# Fitting an antibody to an acidic patch on a carrier protein

An acidic surface poses a chemical problem for a binder: its carboxylates are comfortable in water, and covering them costs energy unless they gain new partners. This mostly helical site, on a carrier domain-containing protein from Pseudomonas, mixes such groups with a tyrosine and small nonpolar side chains.

Target sequence: MSQQQIAQWLREHLAGLLKLDLAQVDSALAFDEYGVASRDAVGMIGELGEWLERELDPALVYDYPSIDELSNHLSTLTRAEP

Starting antibody Fv: VH: QVQLLESGGGLVQPGGSLRLSCAASGFTFSDYAMSWVRQAPGKGLEWVSGIRNNGGATYYADSVKGRFTISRDNSKNTLYLQMNSLRAEDTAVYYCARNLTPGSTSRIFAYWGQGTLVTVSS VL: QSVLTQPPSASGTPGQRVTISCSGSSSNGVSLDISWYQQLPGTAPKLLIYKDDQRPSGVPDRFSGSKSGTSASLAISGLQSEDEADYYCSAMDLILDALVFGGGTKLTVL

The predicted pose of the binder on its target:
């Protein structure tokens, strides 16, 4: 998965979660600055892991707290897959 | 190198207010999330409150919600804790703590101040 | 809210290996990574271990961390008299968006 594919998935997820148009999603803004509840952020990581077919650490949302940061990080992990 | 220096502790009556400050130096303050952690005399550590590096999100333990307000002034390299409606159980040493990783709110505290004592007693 | 349980005390003699356990129970959250802090008498806490088993720069390798399931351990090998301190584990409660500390373990070096 490329960074752009992961970022697009995240944008669509957040838009649905927050009832926003895709154009309203700022990929640089932190999830907690949107007011995303911690439960929903953890759930998002779980669903993203299912889509990537990879078990993801829920703590990723705290270390990589925006679409840009998280998608960049995850794209480096998926490139390194065996 | 990294220094965190708390101030503003003291003796206050129940129901009173106090404002703590933490002066930071030796690092780019605006890159790091910060927290307050307290320790009642003879007791363990209790996380109190945290704030994102840019101040755009704040977090509170249930025991202080509605009474305490965390804030920061990145132009002055200073973290604050406004404590209102103080109770005897708020008596503790209050530590300023810096997160390990820039931009992270994971609450792994690589650096701590020396603490400032708050005593709430009638 | 998550609860991290540590034994209230532990002891050993110089040169021995001691372990301190940290077990979690939670009705509503998944424990993230475990961190460990050392607090020498009269001082601020110091980070020993983060993300279960990582040592920050300057922490000797005789301190090690591990986690299995909901239980974590701090091991101190080659015990020294200066290791006499209180030790705390911590983890995020992802549901409450809060940090939880264990109750602490007082380590005595005999």
């Amino acid at each position: 998965m490329s960074q752009q594919q992961i970022a697009q998935w995240l944008r669509e997820h957040l838009a649905g979660l927050l009832k926003l148009d895709l154009a309203q999603v700022d990929s640089a803004l932190a999830f907690d600055e949107y007011g995303v509840a911690s439960r929903d952020a953890v759930g998002m990581i779980g669903e993203l892991g299912e889509w990537l077919e990879r078990e993801l650490d829920p703590a990723l949302v705290y270390d990589y707290p925006s679409i840009d940061e998280l998608s960049n990080h995850l794209s480096t992990l998926t490139r390194a897959e065996p | 190198q990294v220094q965190l220096l708390e101030s503003g502790g003291g003796l206050v009556q129940p129901g009173g207010s106090l404002r703590l400050s933490c002066a930071a130096s030796g690092f780019t303050f605006s890159d790091y999330a910060m927290s307050w952690v307290r320790q009642a005399p003879g007791k363990g550590l209790e996380w109190v409150s945290g704030i994102r590096n840019n101040g755009g999100a704040t977090y509170y333990a249930d025991s202080v919600k509605g009474r305490f307000t965390i804030s920061r002034d990145n132009s002055k390299n200073t973290l604050y804790l406004q404590m209102n409606s103080l109770r005897a159980e708020d008596t503790a040493v209050y530590y300023c703590a810096r997160n390990l990783t820039p931009g992270s709110t994971s609450r792994i505290f690589a650096y701590w101040g020396q603490g400032t004592l708050v005593t709430v007693s009638s | 809210q998550s609860v991290l349980t540590q034994p209230p005390s532990a002891s050993g003699t110089p040169g021995q290996r001691v372990t301190i356990s940290c077990s979690g129970s939670s009705s509503n959250g998944v424990s993230l990574d475990i961190s460990w802090y050392q607090q020498l008498p009269g001082t601020a806490p110091k980070l020993l271990i983060y993300k279960d088993d990582q040592r920050p720069s300057g922490v000797p390798d005789r301190f090690s961390g591990s986690k299995s399931g909901t239980s974590a351990s701090l091991a101190i090998s080659g015990l020294q008299s200066e290791d006499e301190a209180d030790y705390y584990c911590s983890a995020m409660d992802l549901i409450l968006d809060a940090l939880v500390f264990g109750g602490g373990t007082k380590l005595t070096v005999l």

Every outcome here is a prediction drawn from a computed structure of the complex, and nothing is measured. Numbering runs sequentially along each chain. Antibody residues are labelled heavy or light, and unlabelled residues belong to the target. Each mutant is built on and compared with the running best, and its substitution carries forward only if predicted binding improves.

## 1. Light M92V

Light Met92, in CDR-L3, rests against the target's Tyr62. The valine mutant is predicted to bind worse. Its shorter side chain only grazes the tyrosine, which suggests a loss of nonpolar contact in this model.

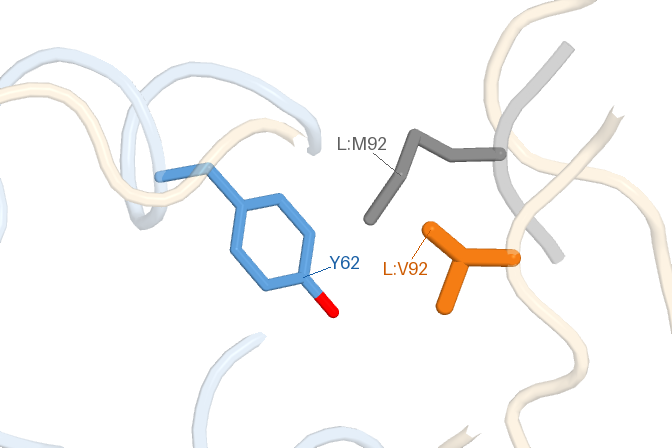
Light M92V beside Tyr62, with the old side chain gray, the new one orange and the target blue. Dashes in these pictures mark polar contacts in a single prediction; the text counts only contacts that most of the models share.

## 2. Light D33H

In CDR-L1, light Asp33 sits close to another negative charge, the target's Asp57. Histidine is predicted to improve binding and joins the running best. It lies against Asp57 and hydrogen-bonds to it, so the likely benefit is that an attraction replaces a repulsion.

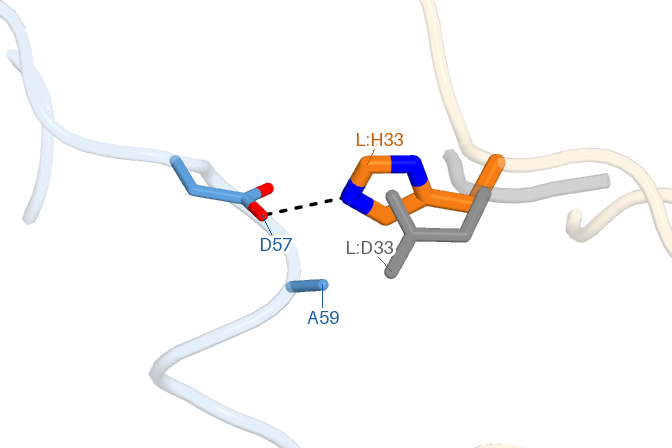
Light D33H with target Asp57 and Ala59.

## 3. Heavy G56Y

Heavy Gly56, in CDR-H2, hardly reaches Glu33. With tyrosine here, the antibody is predicted to bind worse. The ring meets Glu33, but light Ile95 loses contact with Arg39. Glycine allows backbone shapes that other residues resist, and the loop may depend on that freedom.

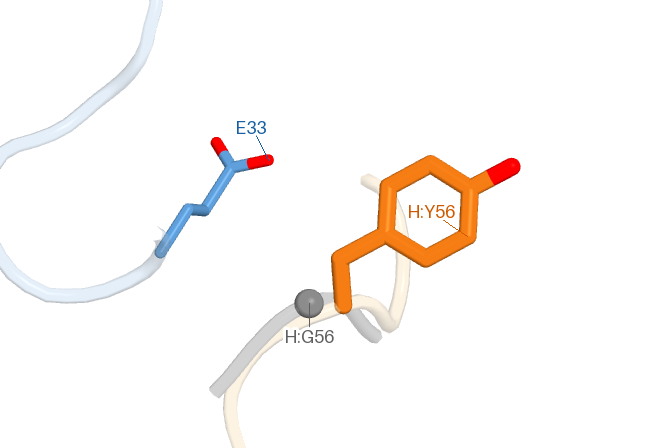
Heavy G56Y with target Glu33.

## 4. Heavy A57G

Next along the loop, heavy Ala57 nestles against Asp32. Removing its methyl group is predicted to impair binding. Glycine keeps little of that contact, and heavy Arg52 parts from Glu33. A new hydrogen bond from heavy Thr105 to the Tyr62 backbone apparently does not compensate.

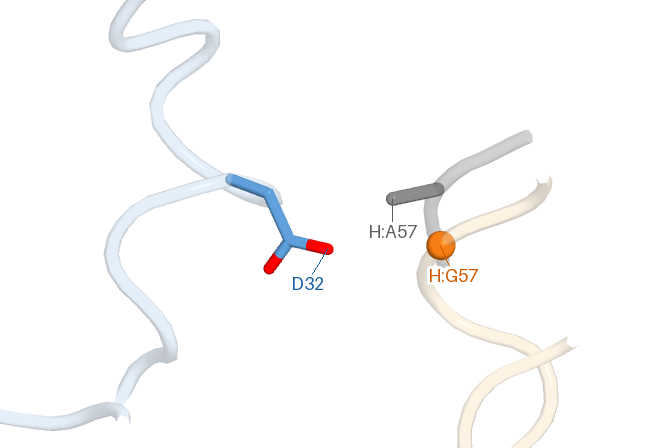
Heavy A57G with target Asp32.

## 5. Heavy S104Y

Heavy Ser104, in CDR-H3, hydrogen-bonds to both Asp63 and the backbone of Tyr62. The tyrosine mutant is predicted to bind far worse. It cannot be placed reliably on the target, so its contacts are unknown. A bulky ring probably cannot put its hydroxyl where serine does.

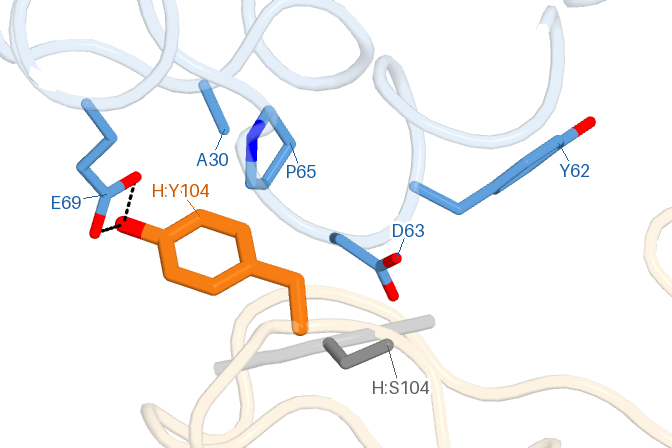
Heavy S104Y with target Ala30, Tyr62, Asp63, Pro65 and Glu69.

## 6. Heavy G56S

Serine now replaces heavy Gly56, at the fringe of Glu33. Predicted binding is worse, even though the serine touches Glu33 and hydrogen-bonds to it. The contacts do not explain this, but the cost of both small and large side chains fits a loop that prefers glycine.

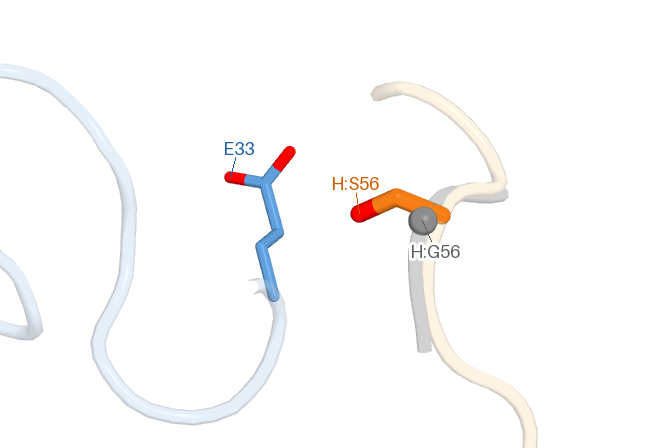
Heavy G56S with target Glu33.

## 7. Light L94N

Light Leu94, in CDR-L3, lies against Val42 and Tyr62. Asparagine is predicted to impair binding severely, and no dependable arrangement of the complex emerges. The two side chains are similar in size, so the likely trouble is a polar amide facing a nonpolar surface.

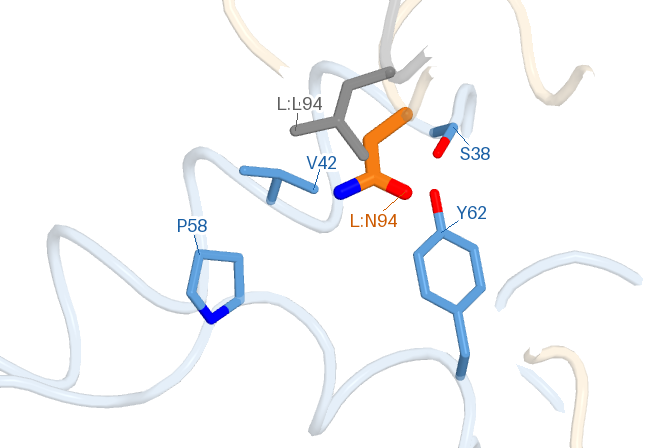
Light L94N laid onto the earlier design's pose, with target Ser38, Val42, Pro58 and Tyr62.

## 8. Heavy Y59L

Heavy Tyr59, in CDR-H2, leans on Asp32 and hydrogen-bonds to it. The leucine mutant is predicted to bind worse. Leucine makes no lasting target contact, while light Leu94 trades Tyr62 for Ser38 and light Ile95 leaves Arg39. Tyrosine's reach and hydroxyl seem to suit the carboxylate.

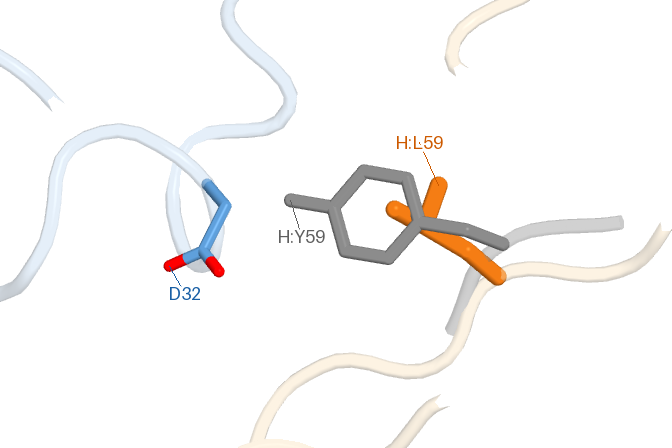
Heavy Y59L with target Asp32.

## 9. Heavy S104G

This substitution removes the side chain of heavy Ser104, which bonds to Asp63 and the Tyr62 backbone. Predicted binding is much worse. Glycine scarcely contacts either residue, and the lost hydrogen bonds probably outweigh a new salt bridge between heavy Arg52 and Glu33.

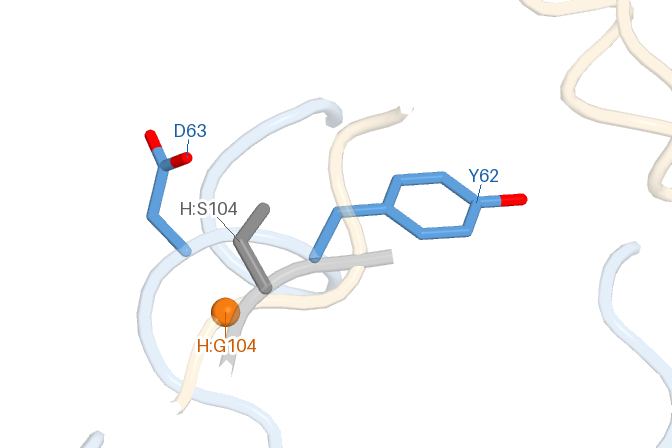
Heavy S104G with target Tyr62 and Asp63.

## 10. Heavy T105G

Heavy Thr105, in CDR-H3, shares a backbone-to-backbone hydrogen bond with Tyr62. Glycine is predicted to impair binding. The bond survives, so the contacts offer no explanation. Threonine's branched side chain may help hold the loop in shape.

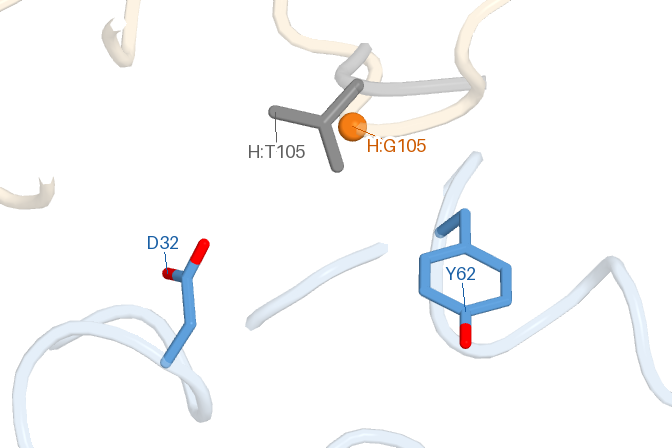
Heavy T105G with target Asp32 and Tyr62.

## 11. Heavy S104T

Threonine adds a methyl group to heavy Ser104, the partner of Tyr62 and Asp63. This mutant is predicted to bind worse. It touches Asp63 but makes neither hydrogen bond, despite keeping a hydroxyl. The methyl may stop that hydroxyl from facing its partners.

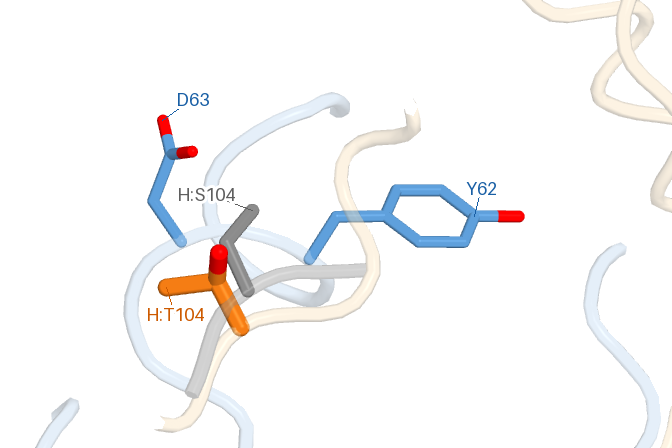
Heavy S104T with target Tyr62 and Asp63.

## 12. Heavy S104A

Alanine removes only the hydroxyl that links heavy Ser104 to Tyr62 and Asp63. The antibody is predicted to bind far worse. Alanine still meets Asp63, but the hydrogen bonds vanish and heavy Arg52 loses contact with Pro65. Small size alone appears insufficient here.

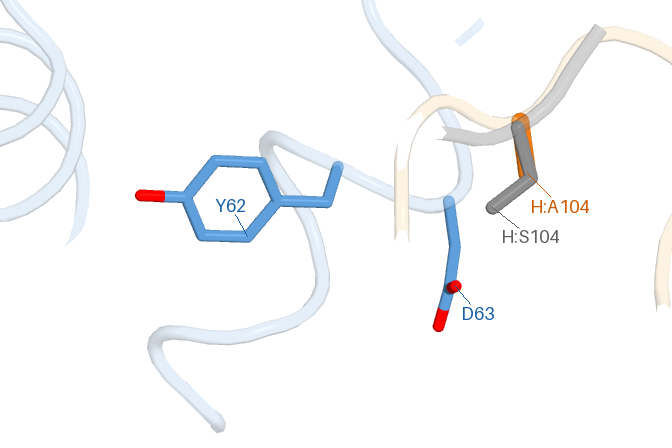
Heavy S104A with target Tyr62 and Asp63.

## 13. Light D97E

Light Asp97, in CDR-L3, sits against Ser38. Lengthening it to glutamate is predicted to impair binding greatly. The Ser38 contact remains, while light Leu94 gains contact with Ala59 and light Ile95 with Val42, which leaves the loss unexplained. Perhaps the longer chain puts its charge in a less favorable spot.

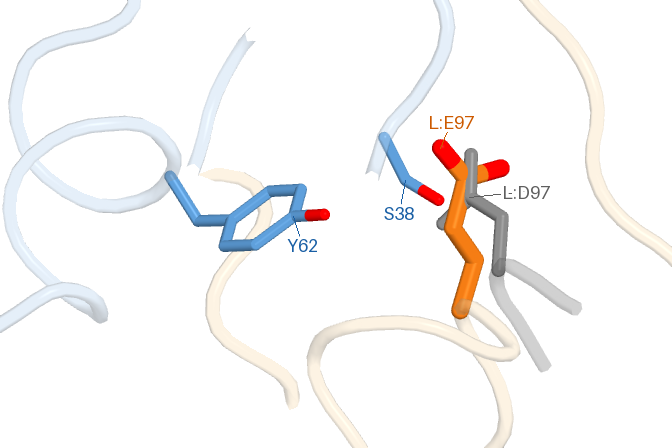
Light D97E with target Ser38 and Tyr62.

## 14. Heavy N54P

Heavy Asn54, in CDR-H2, hydrogen-bonds to Glu33. The proline mutant is predicted to bind worse. Proline has no consistent target contact. Heavy Arg52 gains a salt bridge to Glu33 but leaves Pro65, and heavy Thr105 adds a hydrogen bond to the Tyr62 backbone. Proline's rigidity or its lack of a hydrogen-bond donor may outweigh those gains.

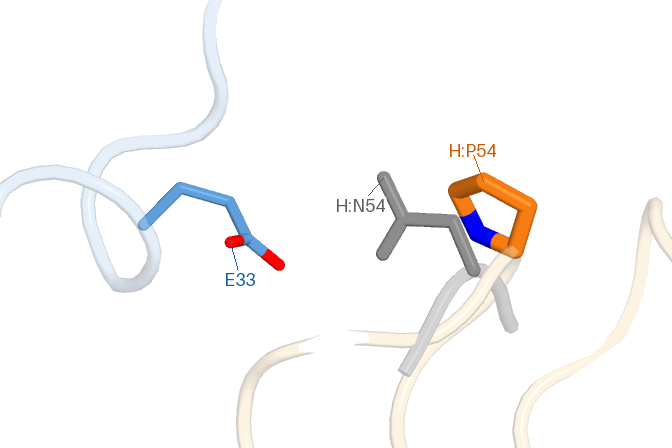
Heavy N54P with target Glu33.

## 15. Heavy T105M

Methionine replaces heavy Thr105, whose backbone pairs with that of Tyr62. The substitution is predicted to impair binding. It keeps the bond and adds contact with Tyr62, while light Ile95 loses Arg39. As with glycine, the loop may miss threonine's branching.

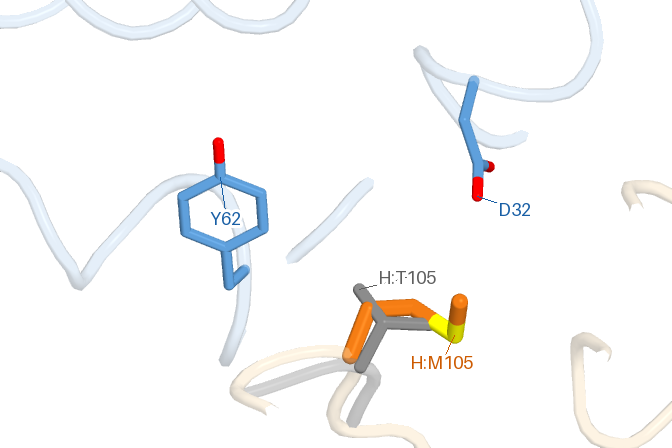
Heavy T105M with target Asp32 and Tyr62.

## 16. Light M92V

Light Met92 still rests against Tyr62, and valine is now tried with light His33 present. This time the mutant is predicted to bind better, and it becomes the running best. Valine holds the Tyr62 contact, light Leu94 gains a hydrogen bond from its backbone to Ser38 and a contact with Ala59, and light Ile95 reaches Val42.

The smaller residue may let CDR-L3 settle closer once the repulsion at Asp57 is gone, although variation between predictions could also contribute to the reversal.

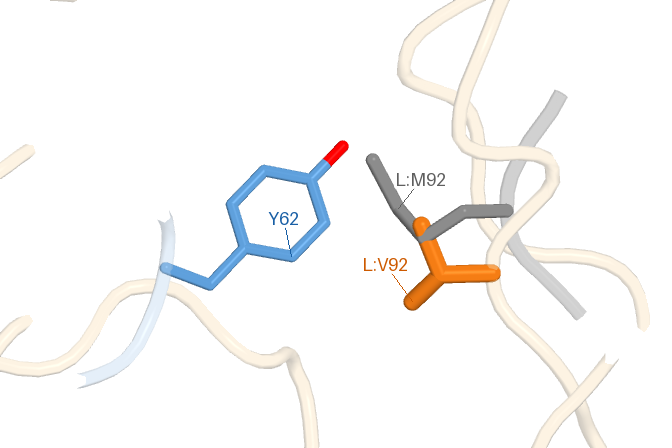
Light M92V with target Tyr62.

## 17. Heavy N54T

Threonine replaces heavy Asn54, a hydrogen-bond partner of Glu33. It is predicted to improve binding and is kept. Threonine also bonds to Glu33, so the contacts do not account for the gain. Unlike proline it remains a donor, and its branching may steady the loop.

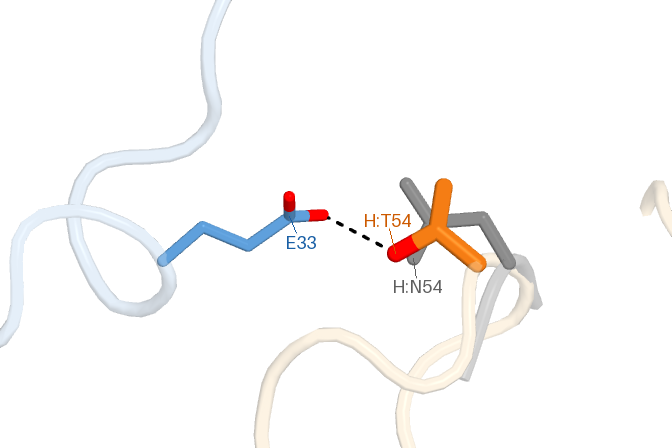
Heavy N54T with target Glu33.

## The resulting design

The best design carries light D33H + light M92V + heavy N54T and is predicted to bind far better than the starting antibody.

Final sequence: VH: QVQLLESGGGLVQPGGSLRLSCAASGFTFSDYAMSWVRQAPGKGLEWVSGIRNTGGATYYADSVKGRFTISRDNSKNTLYLQMNSLRAEDTAVYYCARNLTPGSTSRIFAYWGQGTLVTVSS VL: QSVLTQPPSASGTPGQRVTISCSGSSSNGVSLHISWYQQLPGTAPKLLIYKDDQRPSGVPDRFSGSKSGTSASLAISGLQSEDEADYYCSAVDLILDALVFGGGTKLTVL

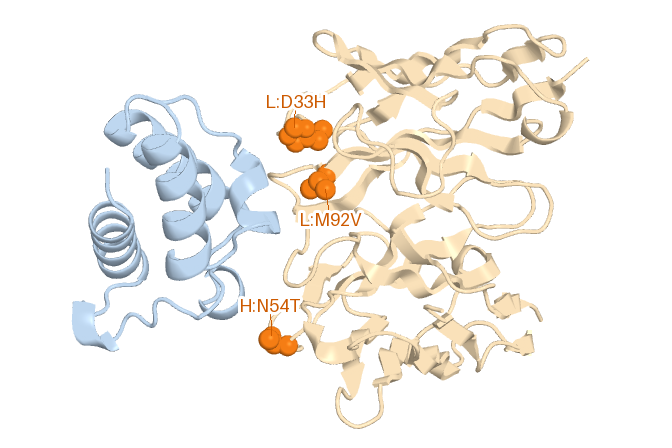
The final complex, with the target pale blue, the binder pale orange and the side chains that differ from the start as orange spheres.

## What this target wants from a binder

The predictions favor hydrogen-bond donors and positive charges opposite the target's carboxylates. Heavy Arg52 and heavy Tyr59 engage Asp32, heavy Thr54 meets Glu33, light His33 meets Asp57, and light Lys51 pairs with Asp63, though the arginine and lysine are untested by substitution. Heavy Ser104 appears especially exacting: its small hydroxyl side chain links Asp63 and the Tyr62 backbone, and even threonine falls short.

Around Tyr62, the models favor nonpolar side chains, with leucine at light 94 and, alongside light His33, valine at light 92. They also prefer the short aspartate at light 97 and retain heavy Gly56, heavy Ala57 and heavy Thr105, probably for close fit and loop shape.

The predictions argue against a negative charge beside Asp57, a polar amide at light 94, and added bulk or a missing hydroxyl at heavy 104. Extra contacts alone do not ensure better predicted binding, and a rejected substitution can merit another look after the interface changes.